User: How does this antibody Fv sit on its target, a heavy metal transporter from Microbacteriaceae?

Target: MTNTWAAPVTGLTCNGCVTTVTSQVTEIDGVTSVNVELVQGGTSTLTVYADREISDEEVQAALTAGGAFQLAR

Starting design: VH: EVQLVESGGGLVQPGGSLRLSCAASGFTISKYPMNWVRQAPGKGLEWVSYIRAKSDTTYYADSVKGRFTISRDNAKNSLYLQMNSLRAEDTAVYYCARMSASPVTNTVAIKIDYWGQGTLVTVSS VL: DIVMTQSPLSLPVTPGEPASISCRSSQSLTGPNGVTFLDWYLQKPGQSPQLLIYLASNRDSGVPDRFSGSGSGTDFTLKISRVEAEDVGVYYCMQFLRTPTFGQGTRLEIK

Backbone model:
């Protein structure tokens, strides 16, 4: 069964940030797909598909590894 | 150059066991999710099993669950499929297949990007 | 499991003519953000499968641009704008939204 996780994220200022975020979040064990709906300088939406449940803590850790990106919830 | 070479196929009686090997070269097997996919003679493709890249978490098709075990040996850069309690319907060419992440615009998704040549398993009395 | 149904199962084509292969899934393969978990593979005679299209519409590296994929939800199409002799083989759609499943295959032949 596919698990879908989604949350708002801030700190994404350009398309390079999208690449960094998707790259870092894909490294989370069990993740099969990552999508970012970018709103530059505002609140973007991060969607994660995985073969298991994904926690906010795991995603925030991956975001922090990539830069000044924060879950907005 | 990425290569996957399967071995260990052969003729086995129903109820028997067989262990398939897949030697990987040109990449580090522990960095990629790996699959076994089979194809019965003259038939289509059927996914068999999957093992995660970072953990040894494994998944199986219902048709093989409890009988087959996927594993890997990172020191030998190899993937394995232990097949127990074999049945005639397990007769197939077995492919080893690698998955990798592919970026597309604002999305990254895993895909099967390399397949081995396959090894034939025949389960017959 | 998600059932994948292909049509036609056999497709004779004159070289230089277009070809179209349909794949239907028993459940939607499209997530809430529009990502579609549908891939296409070609198995040429005597060869292992090779990836053609991933995420419904993206050509894999080295795949000629005469191949294109489209569709979302439950209905998907692979098109070849001008069939060449090297395109002969069996085409499979596959979903990876859940436990992976393949279509039955479409055998493309030169007539």
């Amino acid at each position: 069964m596919t698990n879908t996780w989604a949350a708002p994220v801030t700190g994404l200022t350009c398309n390079g940030c999208v690449t960094t975020v998707t790259s870092q979040v894909t490294e989370i064990d069990g993740v099969t797909s990552v999508n970012v709906e970018l709103v530059q300088g505002g609140t973007s939406t991060l969607t994660v598909y995985a073969d298991r449940e994904i926690s906010d803590e795991e995603v925030q850790a991956a975001l922090t590894a990539g830069g000044a990106f924060q879950l907005a919830r | 150059e990425v290569q996957l070479v399967e071995s260990g196929g052969g003729l086995v009686q129903p109820g028997g066991s067989l262990r398939l090997s897949c030697a990987a070269s040109g990449f580090t097997i522990s960095k990629y999710p790996m699959n076994w996919v089979r194809q019965a003679p003259g038939k289509g493709l059927e996914w068999v099993s999957y093992i995660r890249a970072k953990s040894d978490t494994t998944y199986y098709a219902d048709s093989v669950k409890g009988r087959f075990t996927i594993s890997r040996d990172n020191a030998k850069n190899s993937l394995y499929l232990q097949m127990n309690s074999l049945r005639a319907e397990d007769t197939a060419v077995y492919y080893c297949a690698r998955m990798s992440a592919s970026p597309v615009t604002n999305t990254v998704a895993i895909k099967i990007d390399y397949w081995g040549q396959g090894t034939l398993v025949t389960v017959s009395s | 499991d998600i059932v994948m149904t292909q049509s036609p199962l056999s497709l004779p084509v004159t070289p230089g003519e277009p070809a179209s292969i349909s794949c239907r899934s028993s459940q939607s393969l499209t997530g809430p953000n529009g990502v579609t978990f549908l891939d296409w593979y070609l198995q040429k005679p005597g060869q292992s499968p090779q990836l053609l299209i991933y995420l419904a519409s993206n050509r894999d590296s080295g795949v000629p641009d005469r191949f294109s994929g489209s569709g979302s939800g439950t209905d998907f199409t692979l098109k070849i704008s001008r069939v060449e002799a090297e395109d002969v083989g069996v085409y499979y759609c596959m979903q990876f939204l859940r436990t992976p499943t393949f279509g039955q295959g479409t055998r493309l032949e030169i007539k």

Advisor: All structures and binding effects here are predictions from modelled interfaces, not measurements. Numbering is sequential along each chain; antibody residues are marked HC (heavy) or LC (light), and unmarked residues are the target's.

HC CDR3 pairs backbone to backbone with the strand from T32 to V36, beside a helix bearing T22 and T26. HC CDR2 meets the acidic E27, D29 and D51. LC CDR1 covers N35 and Y49, and LC CDR3 reaches T2.

User: What happens with HC N106I + LC G31A?

Advisor: HC N106 hydrogen-bonds to N35 and the V36 backbone, while LC G31 grazes Y49. The pair is predicted to impair binding severely, and no reliable pose emerges. Isoleucine cannot make asparagine's side-chain hydrogen bonds, but either change could be responsible.

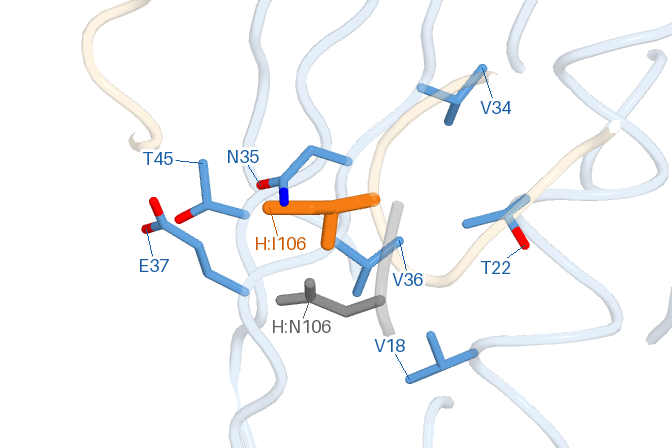
HC N106I overlaid on the earlier pose near N35 and V36, with the old side chain gray, the new one orange and target residues blue. In every panel, a dashed line is a polar contact in that particular model; the text follows the consensus of the predictions, so the two can differ.

User: And HC P103R?

Advisor: The proline has no stable target contact. This change is predicted to improve binding greatly, making it the incumbent, the design to beat. Arginine lies against T19 and hydrogen-bonds to its backbone and to T22 and S23. Its reach and multiple donors probably suit this hydroxyl-rich helix. HC N106 also shifts to touch V18.

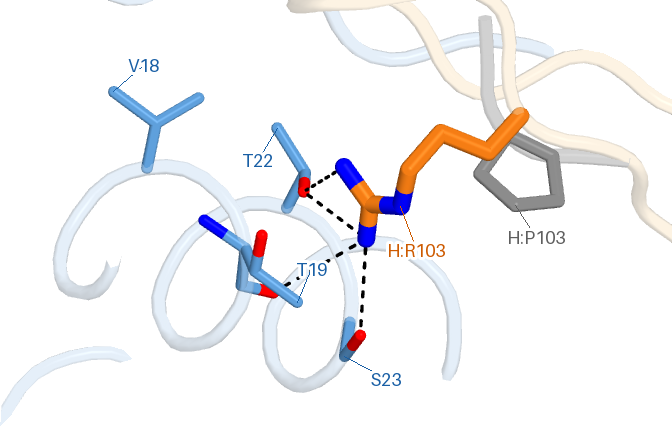
HC P103R beside T19, T22 and S23.

User: How about HC R103K + HC N106G?

Advisor: The arginine holds the helix, and the asparagine touches V18 and bonds to the V36 backbone. Together the changes are predicted to impair binding heavily. With no dependable pose, the contacts cannot apportion the loss.

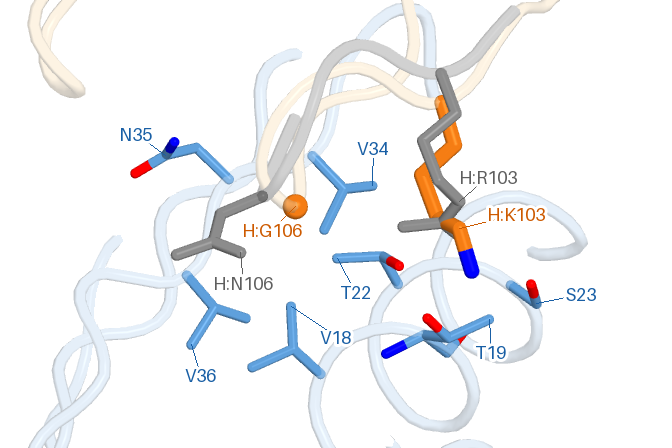
HC R103K + HC N106G overlaid on the earlier pose near T19, T22, S23 and V36.

User: What does HC V108G do?

Advisor: The valine rests on T26 while its backbone bonds to S33 and V34. Glycine is predicted to impair binding sharply. The backbone bonds survive, but the T26 contact goes, as do HC R103's hold on T19 and HC K54's salt bridge to E27. The valine likely fills space between strand and helix and steadies the loop.

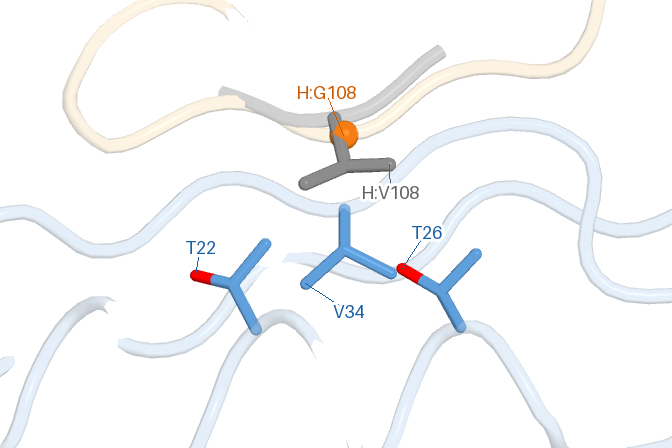
HC V108G near T22, T26 and V34.

User: What about HC A101K + HC I110L?

Advisor: The alanine brushes T26; the isoleucine contacts T32 and pairs with its backbone. This candidate is predicted to improve binding and becomes the incumbent. Lysine lies on T26 and forms a salt bridge with E27, while leucine keeps the T32 contacts. This comparison alone cannot credit either.

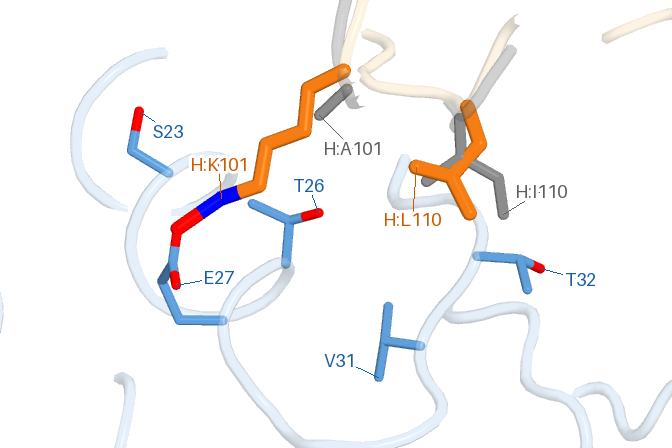
HC A101K + HC I110L near T26, E27 and T32.

User: And reverting with HC K101A?

Advisor: That removes the lysine touching T26 and E27. Predicted binding is essentially unchanged, so the incumbent keeps lysine. Alanine only skims T26, making the salt bridge look dispensable. That points to HC I110L for the earlier gain, though its contacts don't show why.

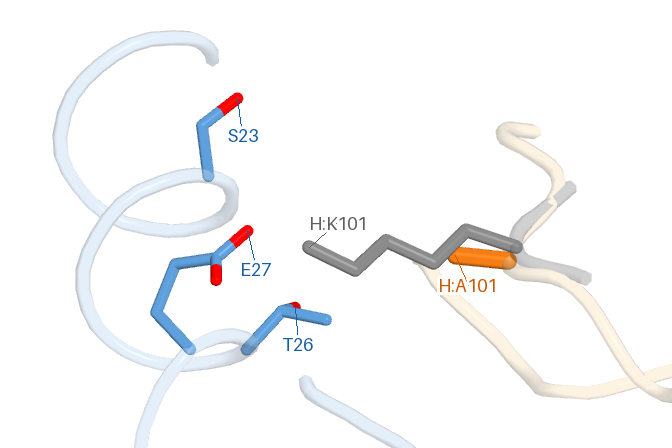
HC K101A near T26 and E27.

User: How does HC N106K fare?

Advisor: The asparagine touches V18, and its side chain bonds to the V36 backbone. Lysine is predicted to impair binding. It keeps the backbone pairing with V36 and gains a salt bridge to E37, but loses both of those asparagine contacts. A short, well-placed amide seems worth more here than a charge pair.

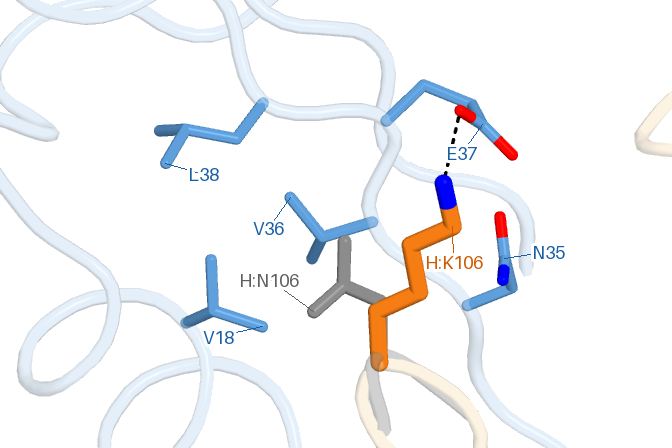
HC N106K near V18, V36 and E37.

User: What of HC S55Y?

Advisor: The serine hydrogen-bonds to D29. Swapping it is predicted to impair binding. Tyrosine merely leans on D29, and HC K54 loses its bond to the E27 backbone. The ring is probably too long to place its hydroxyl where serine does.

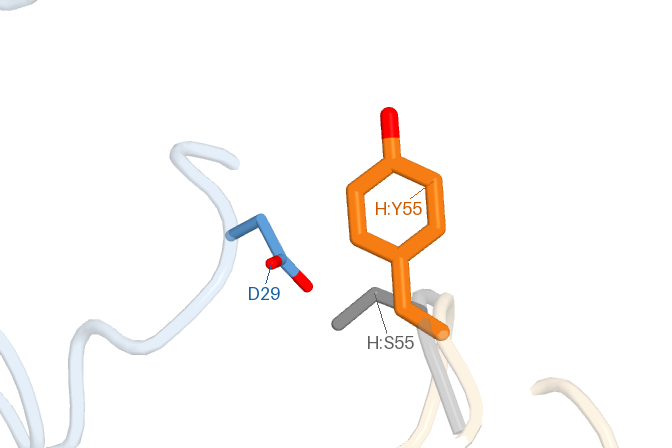
HC S55Y beside D29.

User: What follows from LC L97F?

Advisor: The leucine bonds to T2 through its backbone. Predicted binding stays about level, and the incumbent stands. Phenylalanine keeps that bond and meets Y49, apparently to little benefit.

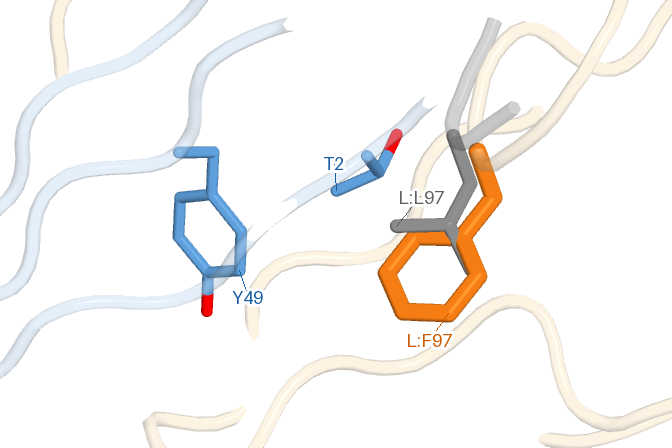
LC L97F with T2 and Y49.

User: And LC V35I + LC L97P?

Advisor: The valine sits against N35, and the leucine has its backbone bond to T2. The pair makes little predicted difference and is not kept. Isoleucine just brushes N35 and Y49, proline touches T2 without the bond, and LC F96 reaches T32. These contacts may be minor, or the effects may cancel.

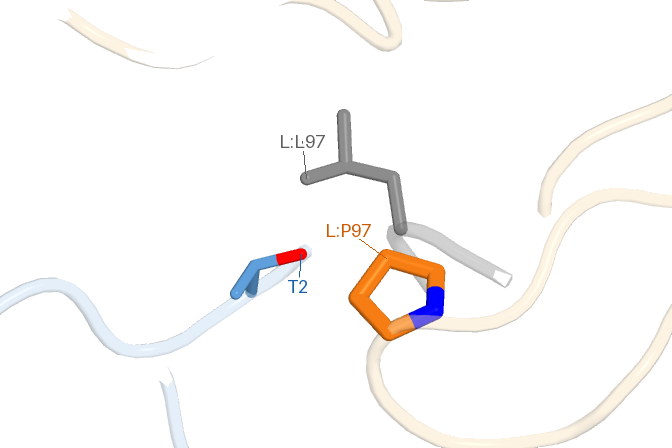
LC L97P beside T2.

User: What about HC R103K alone?

Advisor: The arginine engages T19, T22 and S23. Lysine is predicted to impair binding severely, retaining only a hydrogen bond to T19. Since both are positive, the advantage probably lies in arginine's broad guanidinium group, which can bridge several acceptors.

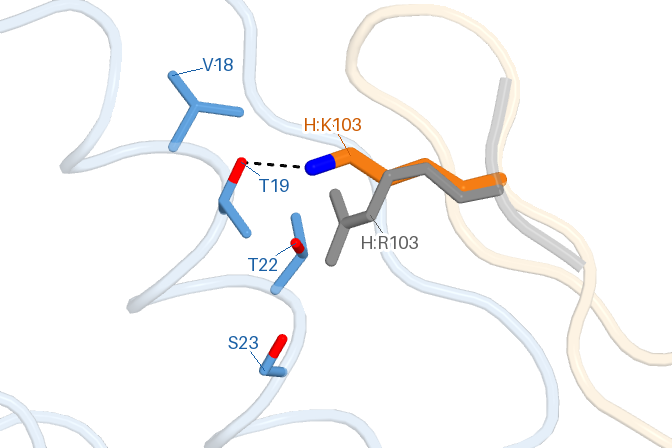
HC R103K near T19, T22 and S23.

User: How does LC L97Y compare?

Advisor: Again the leucine's contact is its backbone bond to T2. The prediction hardly moves, so leucine stays. Tyrosine preserves the bond and touches Y49, as phenylalanine does, suggesting a tolerant position.

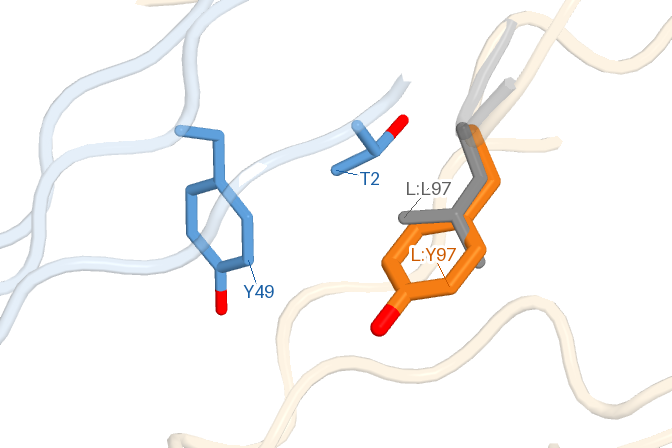
LC L97Y with T2 and Y49.

User: What happens with HC R52N?

Advisor: The arginine forms salt bridges with D29 and D51, although the target's own R52 is close. Asparagine is predicted to impair binding. It only touches D51, and hydrogen bonds from HC K54 and HC Y59 disappear too. Bridging the aspartates likely outweighs the nearby like charge.

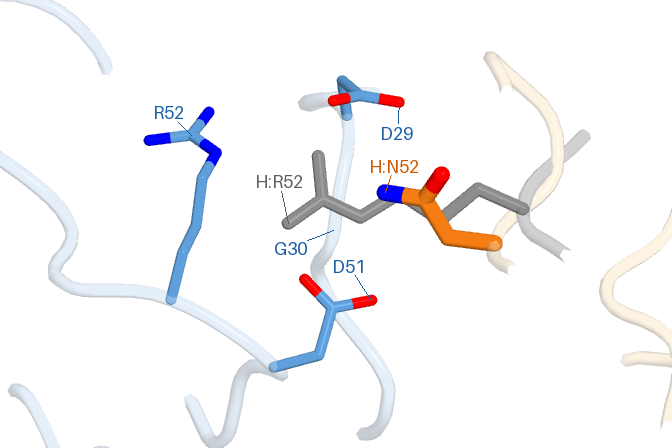
HC R52N among target D29, G30, D51 and R52.

User: And LC N33D?

Advisor: The asparagine hydrogen-bonds to N35 and Y49 and touches E37. Aspartate is predicted to improve binding, giving a new incumbent. It keeps those contacts and also settles against T47 and Y49. A carboxylate may accept the hydrogen bonds more strongly, though with acidic E37 so near, that explanation is tentative.

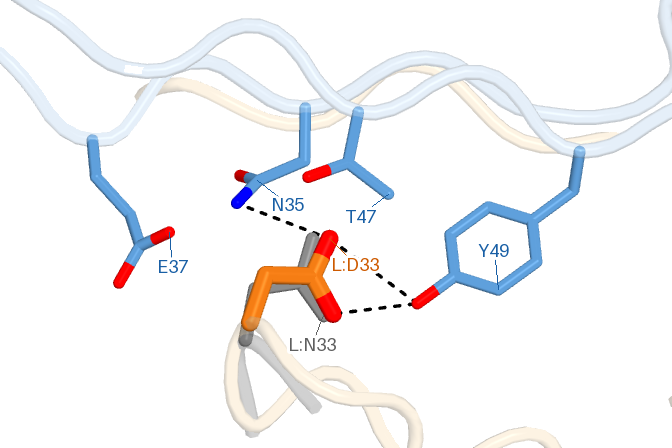
LC N33D among N35, E37, T47 and Y49.

User: What about HC I29S + HC A109V?

Advisor: The isoleucine makes no lasting target contact, and the alanine grazes T32 and S33. Binding is predicted to stay much the same, so neither is carried forward. Serine remains out of contact, and valine rests on S33 without evident gain.

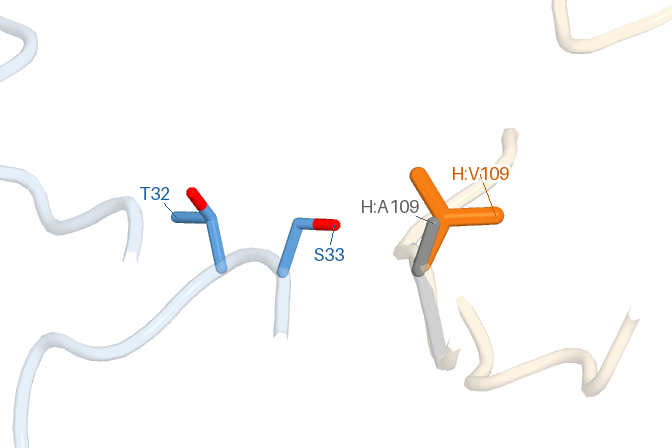
HC A109V beside T32 and S33.

User: And LC T99L?

Advisor: The threonine scarcely reaches M1. The predicted effect is negligible, leaving the incumbent in place. Leucine contacts M1 as HC Y59 loses it, perhaps an even trade.

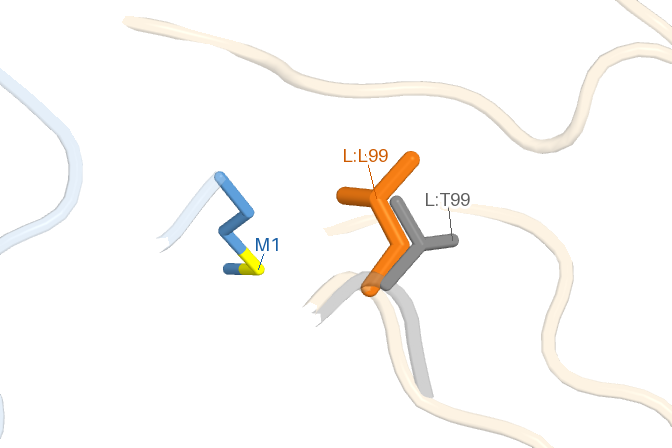
LC T99L beside M1.

User: Which design is best overall?

Advisor: The one carrying HC A101K + HC P103R + HC I110L + LC N33D. It is predicted to improve binding greatly over the start, with a confidently modelled interface.

Final design: VH: EVQLVESGGGLVQPGGSLRLSCAASGFTISKYPMNWVRQAPGKGLEWVSYIRAKSDTTYYADSVKGRFTISRDNAKNSLYLQMNSLRAEDTAVYYCARMSKSRVTNTVALKIDYWGQGTLVTVSS VL: DIVMTQSPLSLPVTPGEPASISCRSSQSLTGPDGVTFLDWYLQKPGQSPQLLIYLASNRDSGVPDRFSGSGSGTDFTLKISRVEAEDVGVYYCMQFLRTPTFGQGTRLEIK

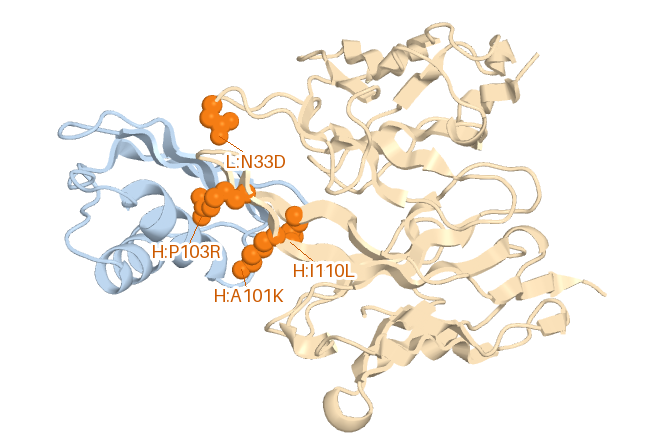
The final complex, target pale blue and binder pale orange, with side chains that differ from the start as orange spheres.

User: What does this target want from a binder?

Advisor: The predictions favor an HC CDR3 that pairs with the T32 to V36 strand while holding the neighboring helix. That means arginine at HC 103 for T19, T22 and S23, asparagine at HC 106 for the V36 backbone, valine at HC 108 against T26, and probably leucine at HC 110. The acidic D29 and D51 suit arginine at HC 52 and a small hydroxyl at HC 55, while N35 and Y49 favor aspartate at LC 33.

They argue against lysine at HC 103 or HC 106, glycine at HC 108, a bulky ring at HC 55 and losing the charge at HC 52. Extra bulk at LC 97 or LC 99 and a salt bridge from HC 101 bring little predicted benefit.